Interviewer: This site on the crossover junction endodeoxyribonuclease RuvC, from Bacteria division WOR-3, offers an exposed strand edge, with hydrophobic side chains beside it and arginines around it. How does a small protein satisfy backbone, greasy surface and charge at once?

The target sequence is: MPTSISRTRCSKSSARPEPEPIQGRILGIDPGLSATGFGIIDPDGVIVAQGVITTSPQDTIATRLLVLNQTISRIIHRYQPVCCAIETLFFKGGGARSVILSAQSRGAILTALAKNRIPVYELTPATIKLAVTGSGRASKSQLNYMIRKLLRTNGRLPEHAADALAVAWCLKSRLGR

The starting 70-residue minibinder is: MKYYLEVNGDRIVFKRTKRAERLFKKFEAAGVSGVVLFFDYESDEEPEDEDEVTEKHRRLLKKYGRKKVA

Folding the sequences together gives this model.
């Protein structure tokens, strides 16, 4: 919270005062139609839960999106987060099909969050990497390594769940205090 | 920490992560959507014994398993 939050990025978006500090759990989501990661941390940065949601390519897109939406709602009801952090959709040089599928899965997730009145914060990949590792250009493995250290966990942590926890951590750092 | 498989709201609680991961893959191979492999750090639920896990796995595959329709 100290040095990385005091960088001009967070503290200098001074268009208006920050809202009241978040006093509850933060849900982080790494969207994907076939695999969506989620992670939940409390205000002290302690992991509450993390996991991966999957859908089958043998199902129609509509069915997969409905199932994803319903599963996110169940996670919300189980863990009662007060807000959600999600990575911004960004064209990363992959094929257009990959971006379209990502946008569709994001839509199902955002709808579940809105239905459950969960405020959503979108964070760029560079912002997340900077908050977790100190470098906006960190590799995926560096991000994974650092998030495990920051959350003090040595247990099983699937890649999508680690990414989701990194997003949650980033939001916590920006909203802390 | 407790290991869970949740299939469209129905849960199995595991002692061992390898067993949960193996059954997770079996649900995926059967074409089941809505499978969640997750790790709960606050839960105090008792893990299910081997017979309970086997029976739940069989039941959930029957309930949610993909039907092969042409």
């Amino acid at each position: 919270m100290p040095t990385s939050i005091s960088r001009t990025r967070c503290s200098k978006s001074s268009a208006r005062p920050e809202p009241e500090p978040i006093q509850g759990r933060i849900l982080g989501i790494d969207p994907g139609l076939s695999a969506t990661g989620f992670g939940i941390i409390d205000p002290d940065g302690v992991i509450v839960a993390q996991g991966v949601i999957t859908t089958s390519p043998q199902d129609t897109i509509a069915t997969r999106l409905l199932v994803l939406n319903q599963t996110i709602s169940r996670i919300i009801h189980r863990y009662q987060p007060v807000c959600c952090a999600i990575e911004t959709l960004f064209f990363k040089g992959g094929g257009a099909r990959s971006v379209i599928l990502s946008a569709q899965s994001r839509g199902a997730i955002l709808t579940a969050l809105a239905k459950n009145r969960i405020p959503v914060y979108e964070l760029t990949p560079a912002t997340i990497k900077l908050a977790v590792t100190g470098s906006g250009r960190a590799s995926k493995s560096q991000l994974n390594y650092m998030i495990r250290k920051l959350l003090r966990t040595n247990g099983r942590l699937p890649e999508h769940a680690a990414d989701a926890l990194a997003v949650a951590w980033c939001l916590k750092s920006r909203l802390g205090r | 920490m407790k290991y869970y498989l949740e299939v469209n709201g129905d849960r199995i609680v595991f002692k061992r992560t390898k067993r949960a991961e193996r059954l997770f893959k079996k649900f995926e191979a059967a074409g089941v959507s809505g499978v969640v492999l997750f790790f709960d750090y606050e839960s105090d639920e008792e893990p299910e014994d081997e017979d309970e896990v086997t029976e739940k796995h069989r039941r959930l595959l029957k309930k949610y398993g993909r039907k092969k329709v042409a």

Designer: It lays its third strand along the target's, pairing backbones from target V48 to T54, while neighboring loops and helix 1 reach the surrounding residues. All structures and outcomes here are computed rather than measured, with each effect coming from a comparison of predicted interfaces.

Interviewer: What does E to Y at position 42 do?

Designer: Binder E42, in the loop after strand 3, forms a salt bridge with target R25 and rests against V48. Predicted binding is essentially unchanged, so the start remains the running best. The tyrosine gives up the bridge and lies against target V46 and V48, perhaps an even trade.

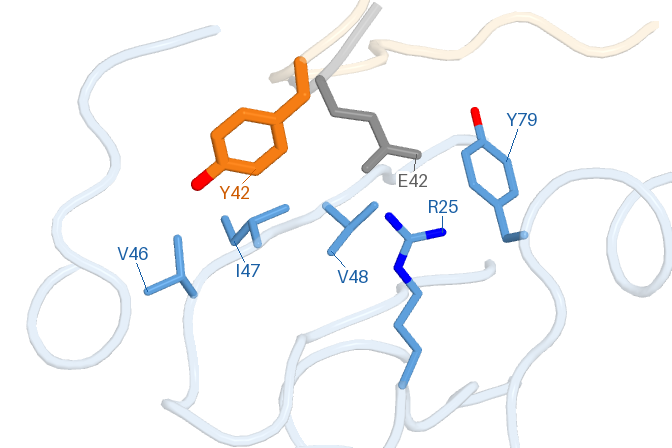
E to Y at position 42 near target R25, V46 and V48, with the old side chain gray, the new one orange and target residues blue. Only one of the repeated predictions is pictured each time, with dashes for its possible hydrogen bonds; the text counts only contacts that most of the models share.

Interviewer: And V to I at position 35 with Y to D at position 41?

Designer: Binder V35 hydrogen-bonds to target T54 through its backbone. Binder Y41 covers target I47 through Q50, hydrogen-bonding to Q50 and the V48 backbone. This variant is a poorer predicted binder and is dropped. Isoleucine preserves the bonds at 35, but aspartate keeps only the backbone bond at 41, making the missing ring the likelier cause.

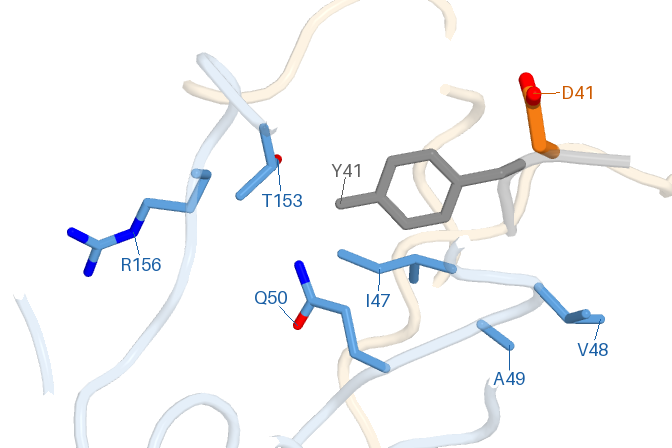
Y to D at position 41, beside target I47, V48, A49 and Q50.

Interviewer: What about S to Y at position 33 with F to D at position 38?

Designer: Binder S33, in a loop, nestles against target T55 and V67 and hydrogen-bonds to D59 and the S56 backbone. Binder F38, on strand 3, meets the target's own F38 and R78. The pair is predicted to destabilize the complex greatly. The tyrosine loses both serine bonds, while the aspartate gains a salt bridge to target R78 and a hydrogen bond to Y79. Those gains apparently cannot offset losing the serine, the aromatic ring, or both.

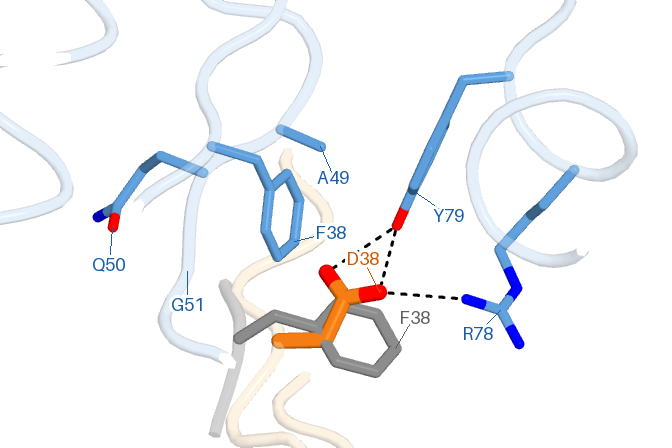
F to D at position 38, with target F38, R78 and Y79.

Interviewer: How about G to S at position 9 with E to Y at position 21?

Designer: Binder G9, in a loop, only grazes target R74, and E21 on helix 1 forms a salt bridge with target R156. The variant is predicted to bind more weakly. The serine still grazes R74, and the tyrosine leans on R156 without pairing its charge. That lost pairing may matter, though so may the loop's lost glycine flexibility.

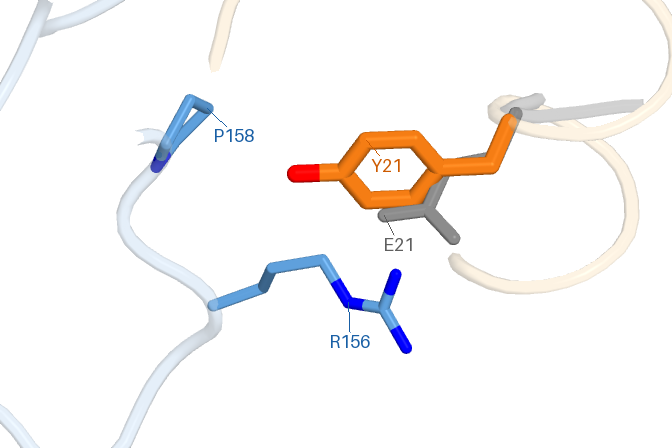
E to Y at position 21, near target R156 and P158.

Interviewer: What happens with V to P at position 32 and E to Q at position 42?

Designer: Binder V32, in a loop, brushes target S56, and E42 has its bridge to R25. The predicted complex is about as stable as before, and neither substitution is kept. Proline stays peripheral, and glutamine hydrogen-bonds to target R25, suggesting that position 42 needs no charge.

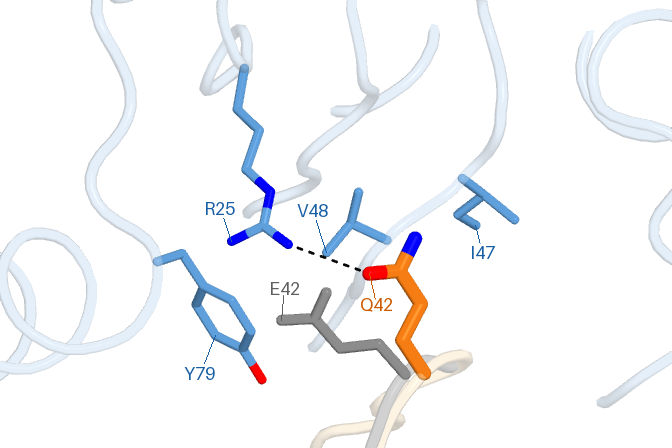
E to Q at position 42, beside target R25 and V48.

Interviewer: And D to E at position 40?

Designer: Binder D40, on strand 3, bridges to target R78 while touching and hydrogen-bonding to Y79. The substitution is predicted to impair binding. Glutamate keeps Y79 but loses R78. Binder Y41 also loses packing on target V48 and A49, and E42 its bridge. The extra methylene probably misplaces the carboxylate and disturbs the adjoining loop.

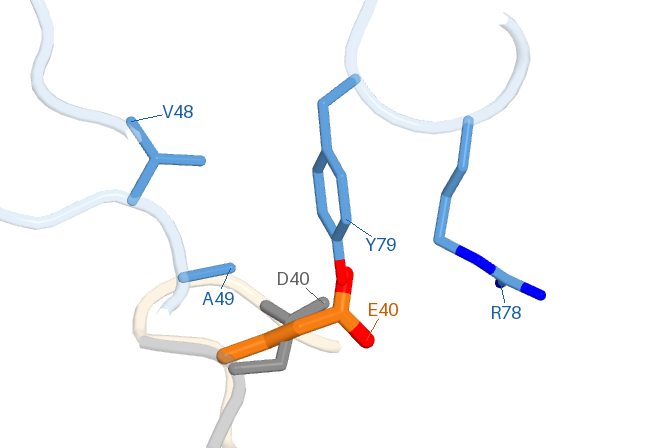
D to E at position 40, with target R78 and Y79.

Interviewer: What about S to K at position 33?

Designer: The binder's serine hydrogen-bonds to target S56 and D59 from its place against T55 and V67. With lysine, the design is a far poorer predicted binder. It touches target D59 and T63, but loses those bonds and forms no salt bridge. Like the earlier tyrosine, it seems too large for a spot suited to a small hydroxyl.

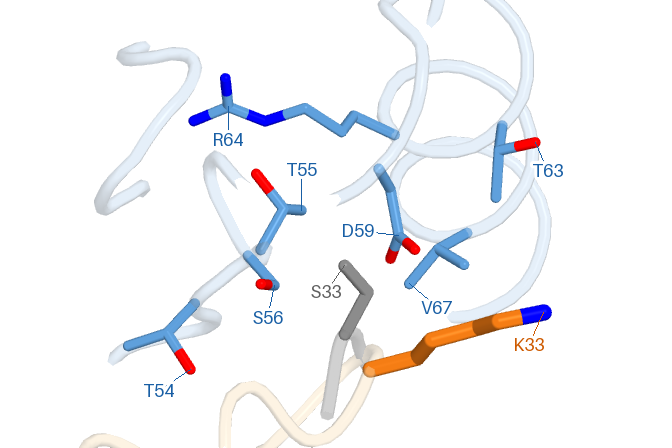
S to K at position 33, among target T55, S56, D59, T63 and V67.

Interviewer: And V to W at position 36 with D to L at position 40?

Designer: Binder V36, on strand 3, sits against target F38 and I53, while D40 holds R78 and Y79. Together they are predicted to impair binding severely. No reliable pose emerges, so new contacts cannot be read. Tryptophan may crowd the hydrophobic patch, and leucine cannot make aspartate's polar bonds, but their shares are unknown.

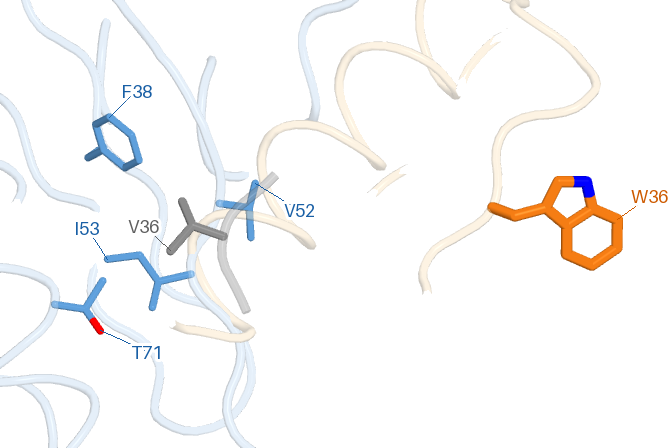
V to W at position 36, overlaid on the earlier design's pose, with target F38, V52, I53 and T71.

Interviewer: What does R to L at position 66 do?

Designer: Binder R66, in a loop near the C-terminus, bridges to target D59 and lies along Q58, hydrogen-bonding to its backbone. Predicted binding hardly moves, so the start is still the running best. Leucine makes no consistent target contact, which suggests that the arginine's bonds contribute little overall.

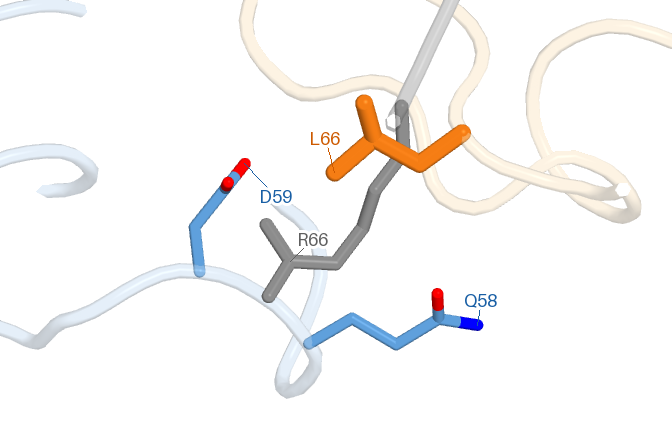
R to L at position 66, near target Q58 and D59.

Interviewer: And E to D at position 6 with R to K at position 66?

Designer: Binder E6, on strand 1, pairs with target R74, and R66 engages Q58 and D59. This variant is predicted to bind more tightly and becomes the running best, carrying both substitutions forward. The shorter side chains both keep their salt bridges, and lysine loses the bond to the Q58 backbone. The contacts do not explain the gain, and neither substitution can be credited alone.

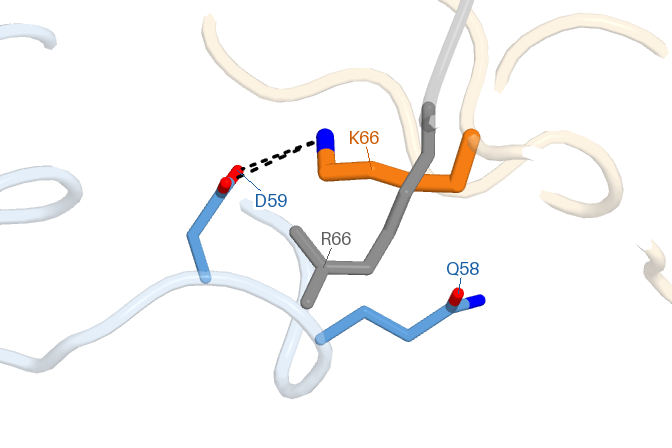
R to K at position 66, beside target Q58 and D59.

Interviewer: What about Y to I at position 41?

Designer: The binder's tyrosine spans target I47 through Q50 and hydrogen-bonds to Q50. Against the new running best, isoleucine is predicted to destabilize the complex. It retains only the backbone bond and packing with target V48. Taken with the aspartate variant, this suggests that the position needs tyrosine's reach, and that hydrophobicity alone is insufficient.

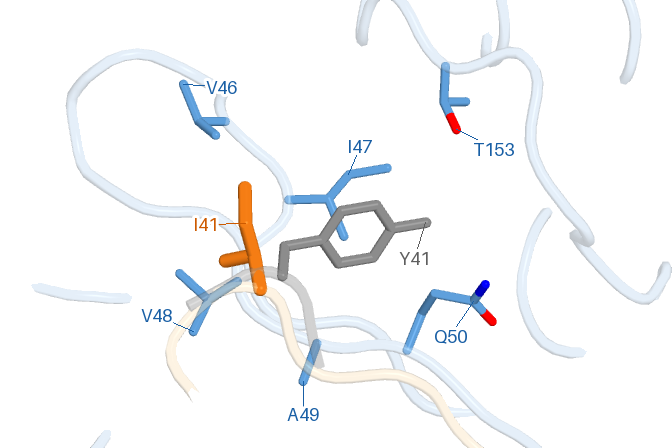
Y to I at position 41, along target I47, V48, A49 and Q50.

Interviewer: How does F to I at position 39 fare?

Designer: Binder F39, on strand 3, pairs its backbone with target Q50 and rests its ring on Q50 and R156. The isoleucine variant is a better predicted binder and takes over as the running best. The backbone bond stays, the side chain now meets target G155 and L157, and binder L37 also reaches L157, although binder E45 loses its bridge to R78. A compact branched residue, well suited to a strand, may let this target loop settle closer.

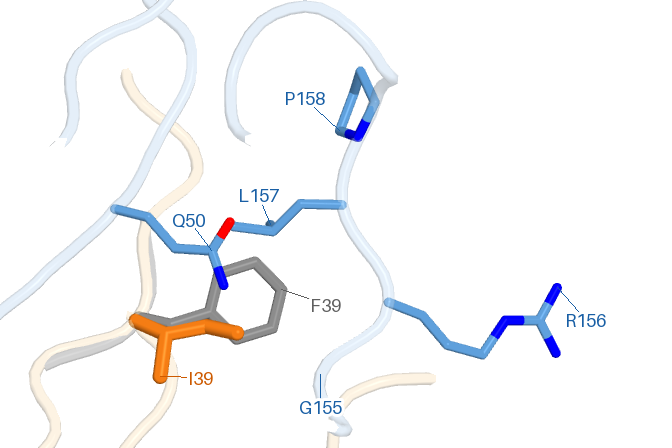
F to I at position 39, with target Q50, G155, R156 and L157.

Interviewer: And Y to D at position 4 with R to L at position 11?

Designer: Binder Y4, on strand 1, just reaches target R78, and R11, on strand 2, puts a like charge near that same arginine. The variant is predicted to bind far more weakly. Aspartate finds no lasting partner, while leucine meets target T71 and R74. Elsewhere, binder L37 and I39 lose target L157, binder F38 loses R78, and binder R16 approaches the like-charged R156. Changing the binder's sheet may shift its whole fit, outweighing any relief from repulsion.

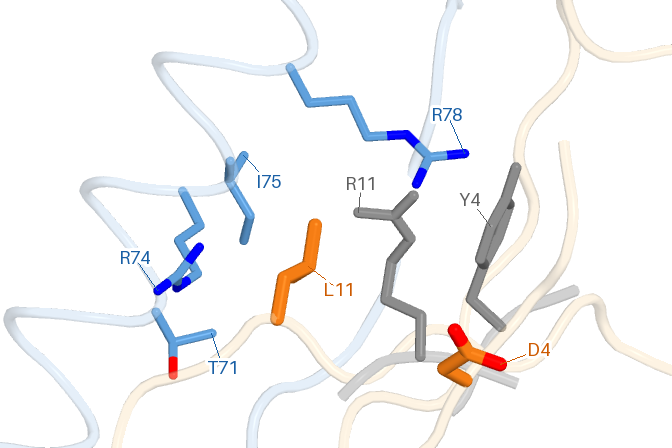
R to L at position 11 and Y to D at position 4, with the old binder overlaid on the new pose, near target T71, R74 and R78.

Interviewer: What about E to D at position 42?

Designer: The binder's glutamate contacts target R25 and V48. Shortening it leaves predicted binding about level, and the running best stands. Aspartate only skims both residues, again suggesting that the bridge is dispensable. Packing on target L157 also disappears without evident cost, so that contact may not fully explain the gain from I39.

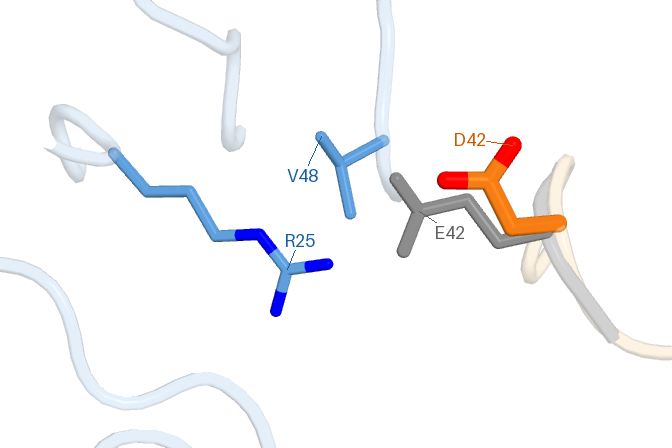
E to D at position 42, near target R25 and V48.

Interviewer: And F to R at position 24 with I to V at position 39?

Designer: Binder F24, on helix 1, leans on target T54, and I39 touches G155 and L157. The result is neither a better nor a poorer predicted binder and is not kept. The arginine sits near the like-charged target R156, and valine rests on Q50. Binder E28 picks up T54 and E21 touches R156, possibly compensating for the lost packing.

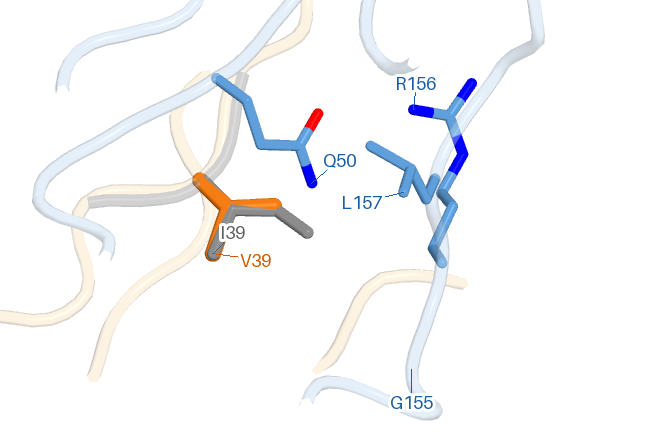
I to V at position 39, with target Q50, G155, R156 and L157.

Interviewer: What does E to T at position 42 do?

Designer: It replaces the binder's partner for target R25, which also touches V48. The complex is predicted to be about equally stable, so glutamate stays. Threonine keeps only V48, consistent with an exposed position that accepts varied chemistry.

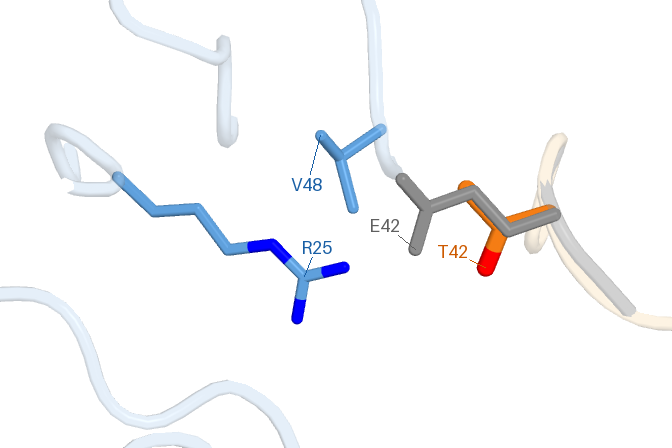
E to T at position 42, beside target R25 and V48.

Interviewer: How about T to D at position 17?

Designer: Binder T17, on helix 1, is at the very edge of contact with target R156. No real change in binding is predicted, and threonine stays. Aspartate does form a salt bridge with R156, but the cost of shedding water may cancel its benefit.

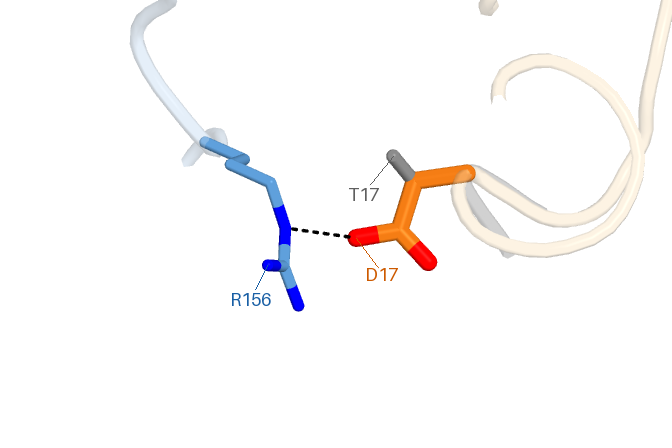
T to D at position 17, near target R156.

Interviewer: And V to L at position 35?

Designer: Binder V35 holds target T54 through its backbone. Leucine is predicted to bind about as tightly and is not adopted. It loses a hydrogen bond to T54 but preserves the backbone-to-backbone pairing, which probably matters more.

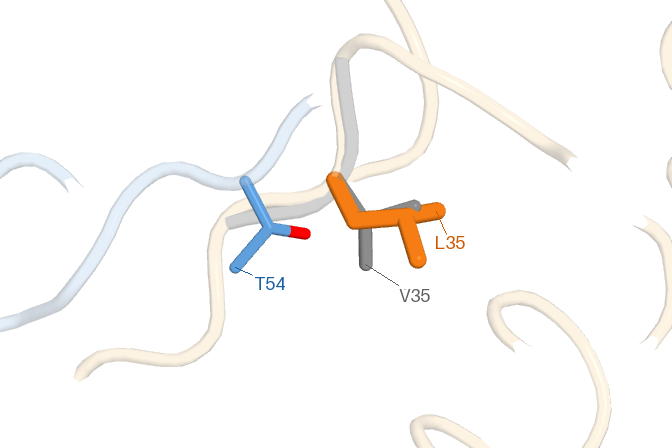
V to L at position 35, beside target T54.

Interviewer: Which design comes out best overall?

Designer: The one combining E to D at position 6, F to I at position 39 and R to K at position 66. It is a far better predicted binder than the start, with a confidently modelled interface.

Its sequence is: MKYYLDVNGDRIVFKRTKRAERLFKKFEAAGVSGVVLFIDYESDEEPEDEDEVTEKHRRLLKKYGKKKVA

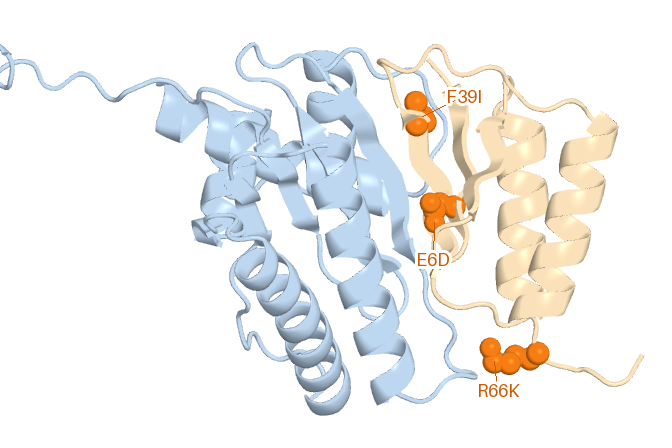
The final complex, with the target pale blue, the binder pale orange and side chains that differ from the start as orange spheres.

Interviewer: So what does this target want from a binder?

Designer: The predictions favor a strand paired with target V48 through T54, anchored at both ends. At one end, binder position 33 suits a small serine bonding to target S56 and D59. At the other, position 40 suits aspartate, sized for target R78 and Y79, and position 41 suits tyrosine's broad ring. Between them, a branched aliphatic residue at 39 is favored over phenylalanine. Hydrophobic V36 and F38 against target F38 look worth keeping, though each changes only alongside another substitution. The same caution applies to retaining Y4 and R11, and to adopting D6 and K66.

The predictions argue against bulk at 33, a longer acid at 40 and a smaller side chain at 41. Peripheral salt bridges deserve less weight: removing those at 42 or 66, or adding one at 17, leaves predicted binding much the same.